Q: What surface of the target does the binder cover?

A: The target is an alpha/beta fold family hydrolase from Capnocytophaga canimorsus. The binder, a nanobody, covers a largely hydrophobic face of its C-terminal helix and the loops and strands nearby. A computed assessment of the interface, rather than any experiment, lies behind every effect on binding, and the structures are predictions too.

Q: Both chains are numbered sequentially, without an antibody scheme. The target is: MISIFAPVNLKFLQSYNKYTPVQEIRKLQLPILIINGTSDLQVSPADAKKMHTVASDSRLVIIENMTHVLKIANNLYENQQTYINPKYPISTELVKQITDFLTQN

The starting nanobody is: QVQLVESGGGLVQAGGTLKLSCAASGSIENVLEMAWYRQAPGKQRELVASIYTNGRTNYADSVKGRFTISKDNAENTLYLRMNSLKPEDTAVYYCKALLLEQAGLNTYWGQGTQVTVSS

Here is the predicted structure of the unmutated complex.
Amino acid sequence: MISIFAPVNLKFLQSYNKYTPVQEIRKLQLPILIINGTSDLQVSPADAKKMHTVASDSRLVIIENMTHVLKIANNLYENQQTYINPKYPISTELVKQITDFLTQN
Amino acid sequence: QVQLVESGGGLVQAGGTLKLSCAASGSIENVLEMAWYRQAPGKQRELVASIYTNGRTNYADSVKGRFTISKDNAENTLYLRMNSLKPEDTAVYYCKALLLEQAGLNTYWGQGTQVTVSS
């Protein structure tokens, strides 16, 4: 899953993902963070890069081994397990990247 | 599934001090930000102070130098120390937590605690 977060308008991003394409998000001139994982079987890094090209002032981050559900998996079995096993933690790199974006270091 | 429970509100005379607490429980592993908001009668809810998981803080101009936000990570408790209280600080104070969950970012609110500052 490509996740787009803006520090001051997180509520607006959720609404835009439901009703507004990327072109409409660009018109608002909000800070945009695009994050994708290399183990995301549903949305590839190529999809994230294409979105970044359209929103050229966005920040793009690709996280190695992160699944569609934002957890780290090193093989297909683990990838499937991240959907159902609560012991798989959310990527610590993801937490760091979102926190840095929200505080704009 | 996060629950936030505020405490420490009450009645205090102007110039006084209060310390608010917000105990967080549940699945709190990925809290990115915690914050205090307040809402006075007839006004919109406004940010008072926030603290991010990287330790950075932010304060509303009206409280800078008087209020201090802090967090005890071992106890998962957010604090707001309020010094030099003024009647305009009278409000319901709410704890907020921003979490990163599987489907994205989610916001949780506490029930609020009343702070009343008498002249």
């Amino acid at each position: 899953m490509i996740s787009i977060f803006a520090p001051v308008n997180l509520k607006f991003l959720q609404s835009y993902n439901k009703y507004t394409p990327v072109q409409e998000i660009r018109k608002l001139q909000l800070p945009i963070l695009i994050i994708n994982g290399t183990s995301d079987l549903q949305v590839s890094p190529a999809d994230a890069k294409k979105m970044h090209t359209v929103a050229s002032d966005s920040r793009l981050v690709i996280i190695e081994n992160m699944t569609h559900v934002l957890k780290i998996a090193n093989n297909l079995y683990e990838n499937q397990q991240t959907y159902i096993n609560p012991k798989y933690p959310i990527s610590t790199e993801l937490v760091k990247q979102i926190t840095d974006f929200l505080t704009q270091n | 599934q996060v629950q936030l429970v505020e405490s420490g509100g009450g009645l205090v005379q102007a110039g006084g001090t209060l310390k608010l607490s917000c105990a967080a429980s549940g699945s709190i592993e990925n809290v990115l930000e915690m914050a205090w908001y307040r809402q006075a009668p007839g006004k919109q809810r406004e940010l008072v102070a926030s603290i991010y998981t990287n330790g950075r803080t932010n304060y509303a101009d009206s409280v800078k130098g008087r209020f201090t936000i802090s967090k005890d990570n071992a106890e998962n408790t957010l604090y707001l120390r309020m010094n030099s209280l003024k009647p305009e600080d009278t409000a319901v104070y709410y704890c907020k937590a921003l979490l990163l969950e599987q489907a994205g970012l989610n916001t949780y609110w506490g029930q609020g605690t009343q702070v009343t500052v008498s002249s």

How do they meet?

A: The binder's CDR1 touches target I90, V95 and I98, and CDR2 lies against T99, L102 and T103 on the helix. CDR3 spans target I90, L94, V95 and I98 and reaches V69, L10 and Q14. Each step mutates the binder's working design, the best so far.

Q: Could N54R with Q102R give the binder a tighter hold?

A: No, the predicted hold is far looser, with no reliable pose. Binder N54 hydrogen-bonds to target T103, and Q102 rests on target V69. Long, charged arginines may fit these places poorly, though either could be responsible.

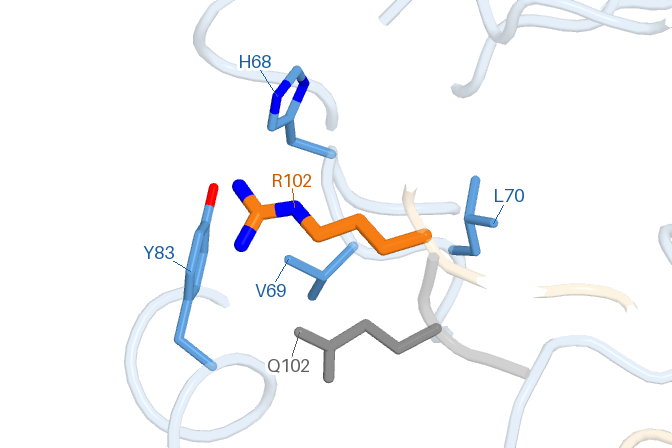
Q102R near target V69, L70 and Y83, with the old side chain gray, the new one orange and target residues blue. Dashes in these pictures mark polar contacts in a single prediction; the text follows the consensus of the predictions, so the two can differ.

Q: Is L32F with R56Q an upgrade?

A: No, a large predicted downgrade, and the binder's placement becomes uncertain. Its L32 sits against target V95 and I98, and R56 against T103. A rigid ring at 32 may crowd the helix.

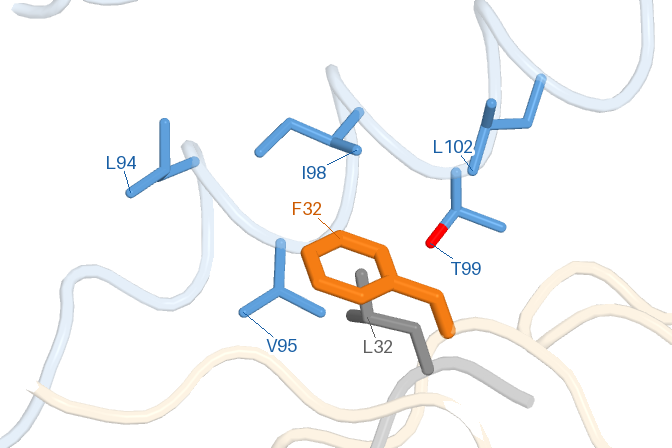
L32F beside target V95, I98 and T99.

Q: Is the L105K, N106W variant a weaker or stronger partner?

A: Much weaker, the prediction suggests, with no dependable pose. Binder L105 lies against target L10, where a charged lysine plausibly suits less well. N106 has no lasting contact to lose.

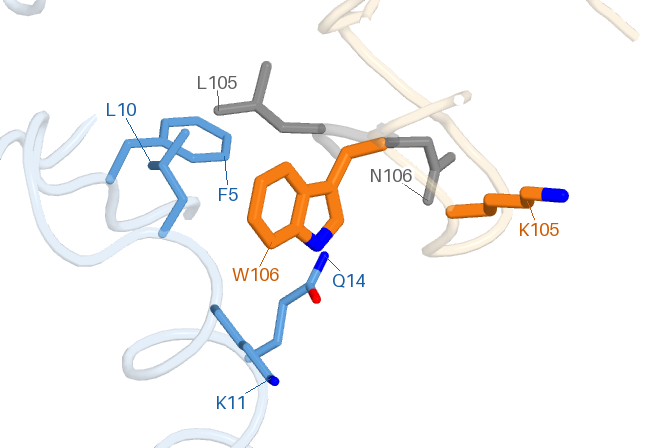
L105K and N106W laid onto the earlier pose, near target L10 and Q14.

Q: Which way does binding move with Y52I and L105I?

A: Sharply downward in the model, which cannot place the binder with confidence. Its Y52 covers target L102 and T103, and L105 meets L10. Both replacements are hydrophobic, so shape may matter: isoleucine lacks tyrosine's flat ring and branches earlier than leucine.

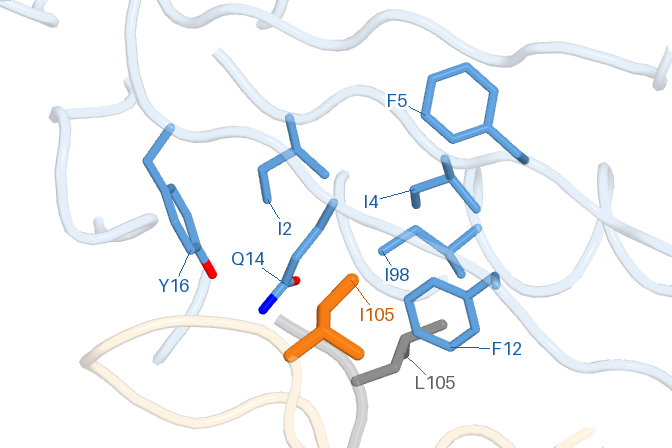
L105I near target I4, Q14 and I98.

Q: Is binding worse or better with Y52F, N54D, E101Q and L105F?

A: Worse, as predicted. Binder D54 loses the hydrogen bond to target T103 and brings a negative charge near target D100, a likely penalty despite binder R56 gaining a salt bridge there. F52 adds contact with target T99, F105 trades target L10 and Q14 for L13 and I98, and position 101 still only grazes the target.

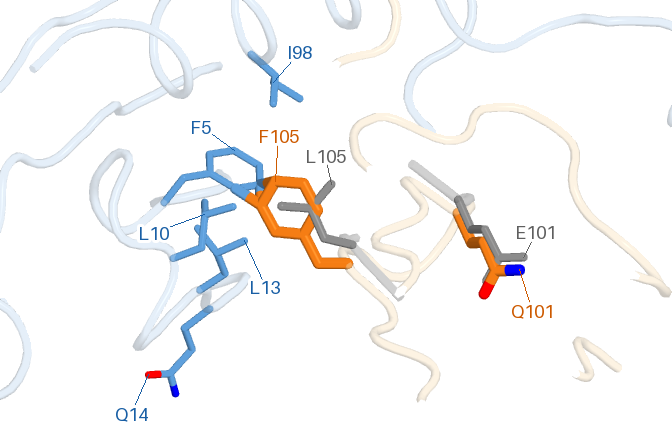
L105F and E101Q, with target L10, L13, Q14 and I98.

Q: How do L32I and Y52F affect recognition of the target?

A: Predicted recognition improves, and this becomes the working design. Binder I32 keeps target V95 and I98, while F52 adds L10 and T99 to its contacts with L102 and T103. Binder L105 also gains target I98. Shedding the hydroxyl may suit this greasy surface, but neither mutation can take sole credit.

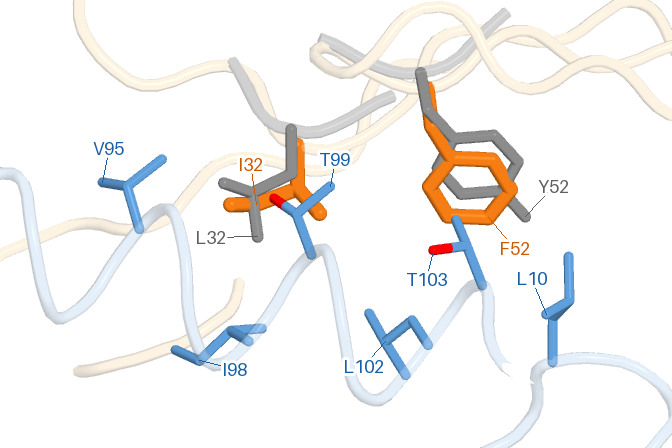
Y52F and L32I against target L10, V95, I98, L102 and T103.

Q: Could N30V, I32W, T53Q and Q102N tighten the hold?

A: No, the modelled hold is far looser. Binder W32 touches more of the helix, but the pose shifts and N54 loses its hydrogen bond to target T103. V30 keeps its partners, Q53 moves from target T99 to V95, and the shorter N102 loses target V69 and K71. Bulk at 32 may displace the binder.

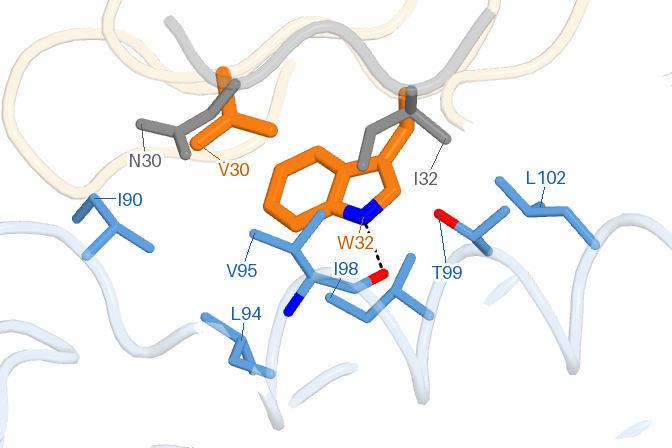
I32W and N30V beside target I90, V95 and I98.

Q: Is I32F with L100V an upgrade?

A: No, a large computed downgrade, without a trustworthy pose. Binder L100 nestles among target I90, L94, V95 and I98, a patch that valine may be too short to fill. A ring at 32 again accompanies a loss.

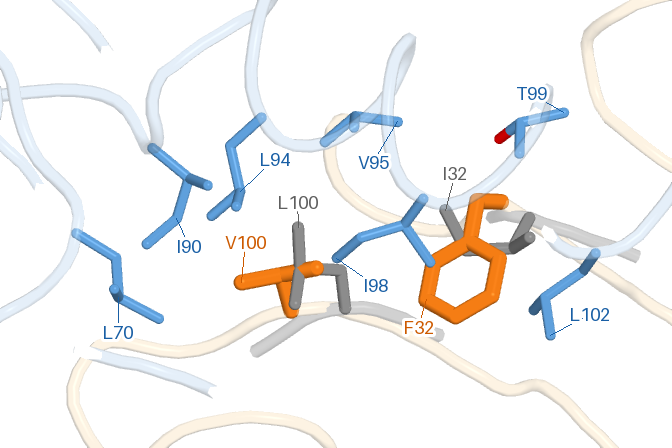
L100V and I32F among target I90, L94, V95 and I98.

Q: Do I32L and L98I make a weaker or stronger partner?

A: A much weaker one is predicted. Binder L32 touches the same residues as I32, but I98 loses the leucine's contact with target F12. Binder F52 also releases target L10, and L105 releases target I98. Small changes in branching seem to unsettle neighbouring packing.

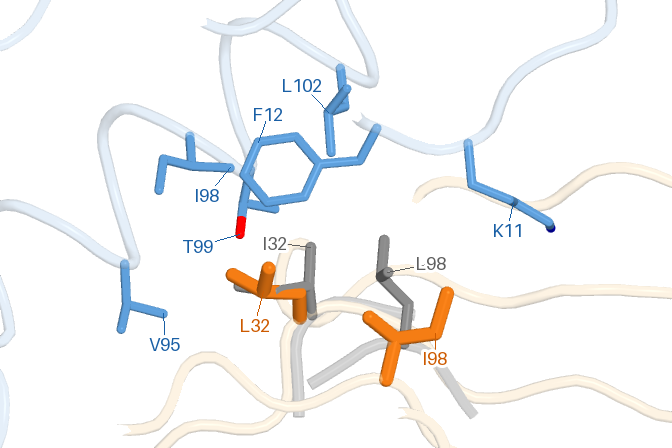
I32L and L98I, with target F12, V95 and I98.

Q: In which direction do E101S and A103Y send binding?

A: Upward, by prediction, and both join the working design. The contacts don't explain it: binder 101 still just brushes target L70 and I90, while Y103 gives up a backbone hydrogen bond to target Y16 and only skims Q14 and Y16.

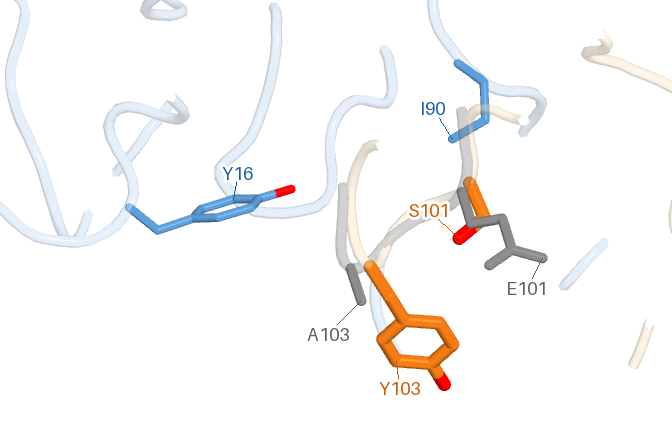
E101S and A103Y near target I90 and Y16.

Q: Is binding worse or better with T53L, R56H, S101F and Q102F?

A: Far worse in the model, with a shifted pose. Binder F102 loses the hydrogen bond to target K71, and H56 and N54 both lose theirs to target T103. L53 moves from target T99 to V95, while F101 hardly engages. The added hydrophobic bulk apparently cannot replace those polar anchors.

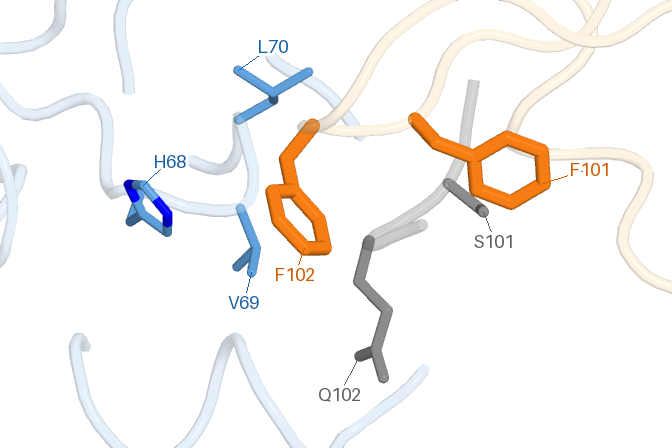
Q102F and S101F near target H68, V69 and L70, with the old binder laid onto the new pose.

Q: What do T53F, S101G, Y103L and T107S do to recognition?

A: Predicted recognition suffers greatly. Binder F53 adds target V95 to T99, and the other mutated positions remain marginal. Yet binder Q102 loses target V69 and its bond to K71, and L105 loses target I98. Glycine may loosen CDR3, or the ring at 53 may nudge the binder.

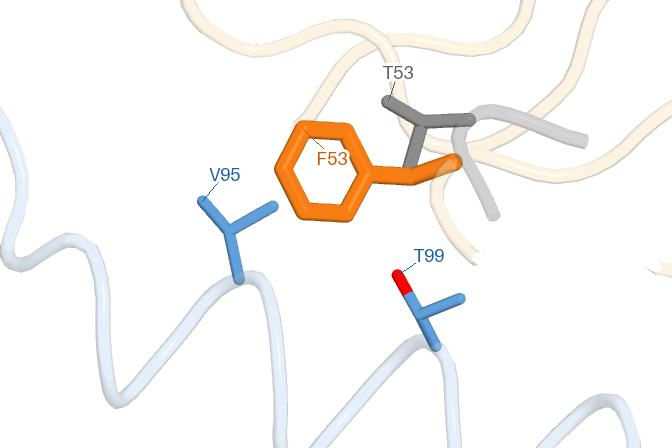
T53F beside target V95 and T99.

Q: Could R56H with T107Y give a tighter hold?

A: No, the predicted hold stays similar, so the working design stands. Binder H56 still touches target T103 but loses the hydrogen bond to its backbone. Y107 gains one to the backbone of target L10 and leans on F12. Loss and gain may cancel.

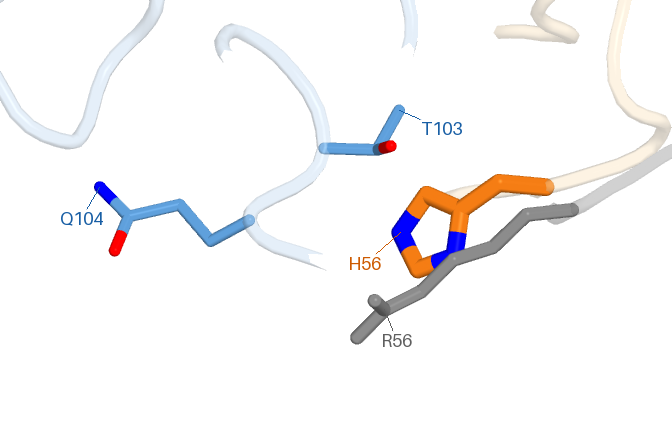
R56H beside target T103 and Q104.

Q: Is Q102I with L105F an upgrade?

A: No, a steep predicted downgrade. Binder I102 leaves target V69 and K71 for I90. F105 adds target L10 to I98, but the pose shifts and binder L100 loses target V95. The new contacts seem to come at the expense of central packing.

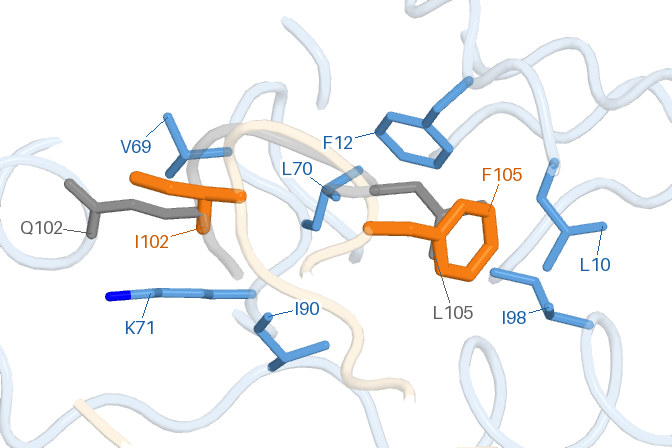
Q102I and L105F, with target L10, V69, K71, I90 and I98.

Q: Is the L98I, Q102W variant weaker or stronger?

A: Much weaker, it appears from the model. Binder 98 loses a faint contact with target L102. W102 lies on target V69 and L70 and makes a backbone hydrogen bond to Q14, but loses K71. The pose moves and binder L100 again loses target V95, perhaps to make room for tryptophan.

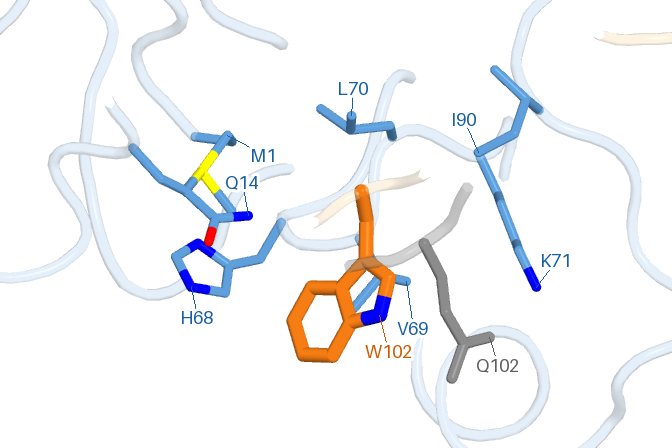
Q102W near target Q14, V69, L70 and K71.

Q: Which way does binding go with E29S, T53V, L99I and Q102M?

A: Upward in the prediction, and all four enter the working design. Binder M102 gives up the hydrogen bond but keeps target V69 and K71 and reaches Y83, plausibly because it is long, flexible and nonpolar. V53, shaped like threonine, stays on target T99. S29 grazes target I90, and binder I99 has no lasting contact. Their separate shares are unknown.

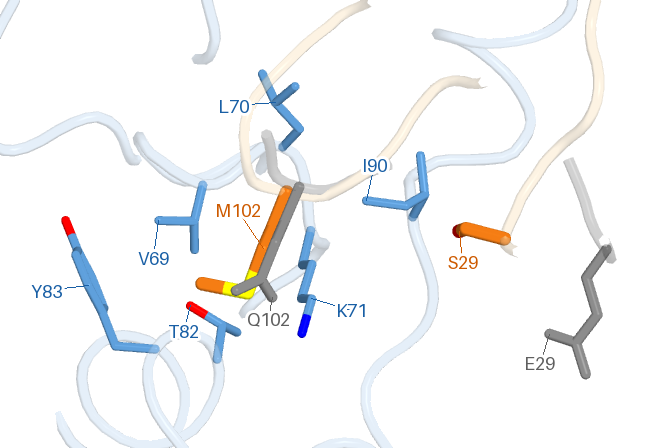
Q102M and E29S, with target V69, K71, Y83 and I90.

Q: Is binding worse or better with S29D and M102L?

A: Far worse, as computed. Binder L102 loses target Y83 and only skims V69 and K71, while D29 loses a light touch on target I90. Leucine's shorter, forked chain suggests that reach matters at 102, though the new charge at 29 may contribute.

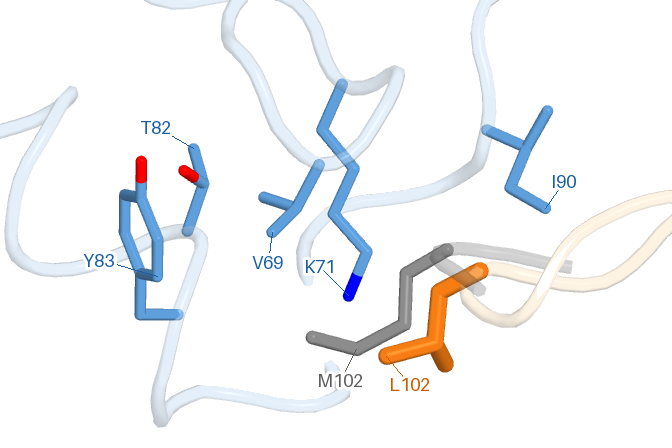
M102L near target V69, K71 and Y83.

Q: How is recognition affected by N30S, E33K, F52N and Y103F?

A: It suffers badly in the model. Binder N52 loses target L102 and scarcely meets T103, and S30 loosens from target V95. K33 loses a faint contact with target L10, and F103 remains peripheral. Removing the ring at 52 is a plausible main cause.

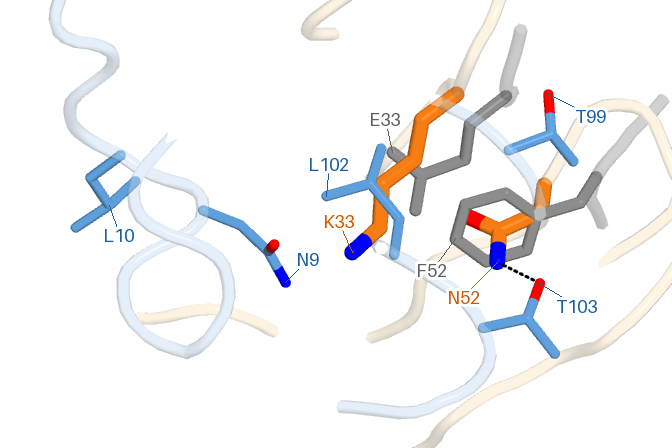
F52N and E33K near target L10, L102 and T103.

Q: Could N54L with S101N tighten the hold?

A: No, a looser hold is predicted. Binder L54 loses both the packing on target T99 and the hydrogen bond to T103, while position 101 keeps the same slight contacts. That points to asparagine's small, neutral, polar side chain as the better fit at 54.

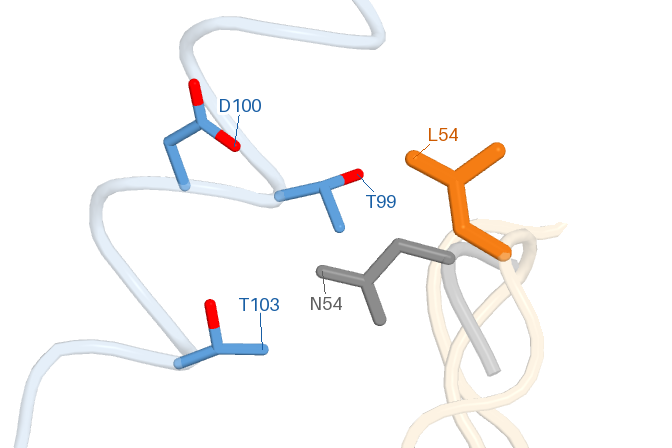
N54L beside target T99, D100 and T103.

Q: Which design comes out best overall?

A: The one carrying E29S, L32I, Y52F, T53V, L99I, E101S, Q102M and A103Y. It is predicted to bind far better than the start, with a confidently modelled interface. Its sequence is: QVQLVESGGGLVQAGGTLKLSCAASGSISNVIEMAWYRQAPGKQRELVASIFVNGRTNYADSVKGRFTISKDNAENTLYLRMNSLKPEDTAVYYCKALILSMYGLNTYWGQGTQVTVSS

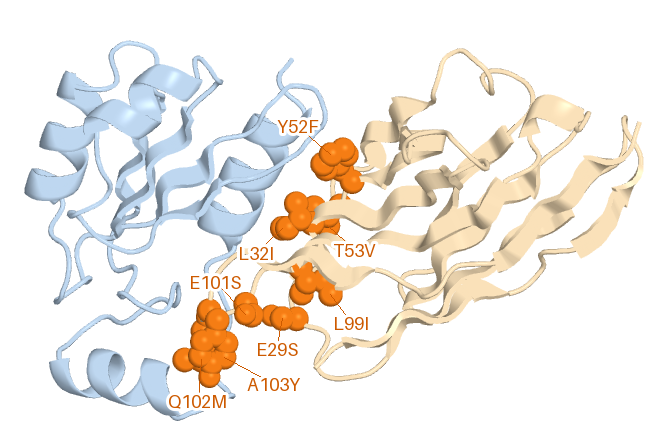
The final complex, with the target pale blue, the binder pale orange and side chains that differ from the start as orange spheres.

Q: What does this target want from a binder?

A: The predictions favor close-fitting hydrophobic side chains along the helix. Binder L100 covers target I90, L94, V95 and I98, with N30 and I32 on V95. A phenylalanine at binder 52 covers target L102 and T103, and a compact valine at 53 meets T99. At the helix end, binder N54 and R56 supply hydrogen bonds to target T103.

In CDR3, they favor a long, flexible methionine at 102, reaching target V69, K71 and Y83. They also favor leucine at 105, which packs against target I4 and I98 while its backbone bonds to Q14.

They disfavor rings at binder 32 and 102, large residues at 53, losing the ring at 52, an acid at 54 near target D100, and replacing the leucines at 98, 100 or 105. Every step combines mutations, so these preferences are inferences. Extra contacts repeatedly fail to help when the binder shifts and gives up its existing ones.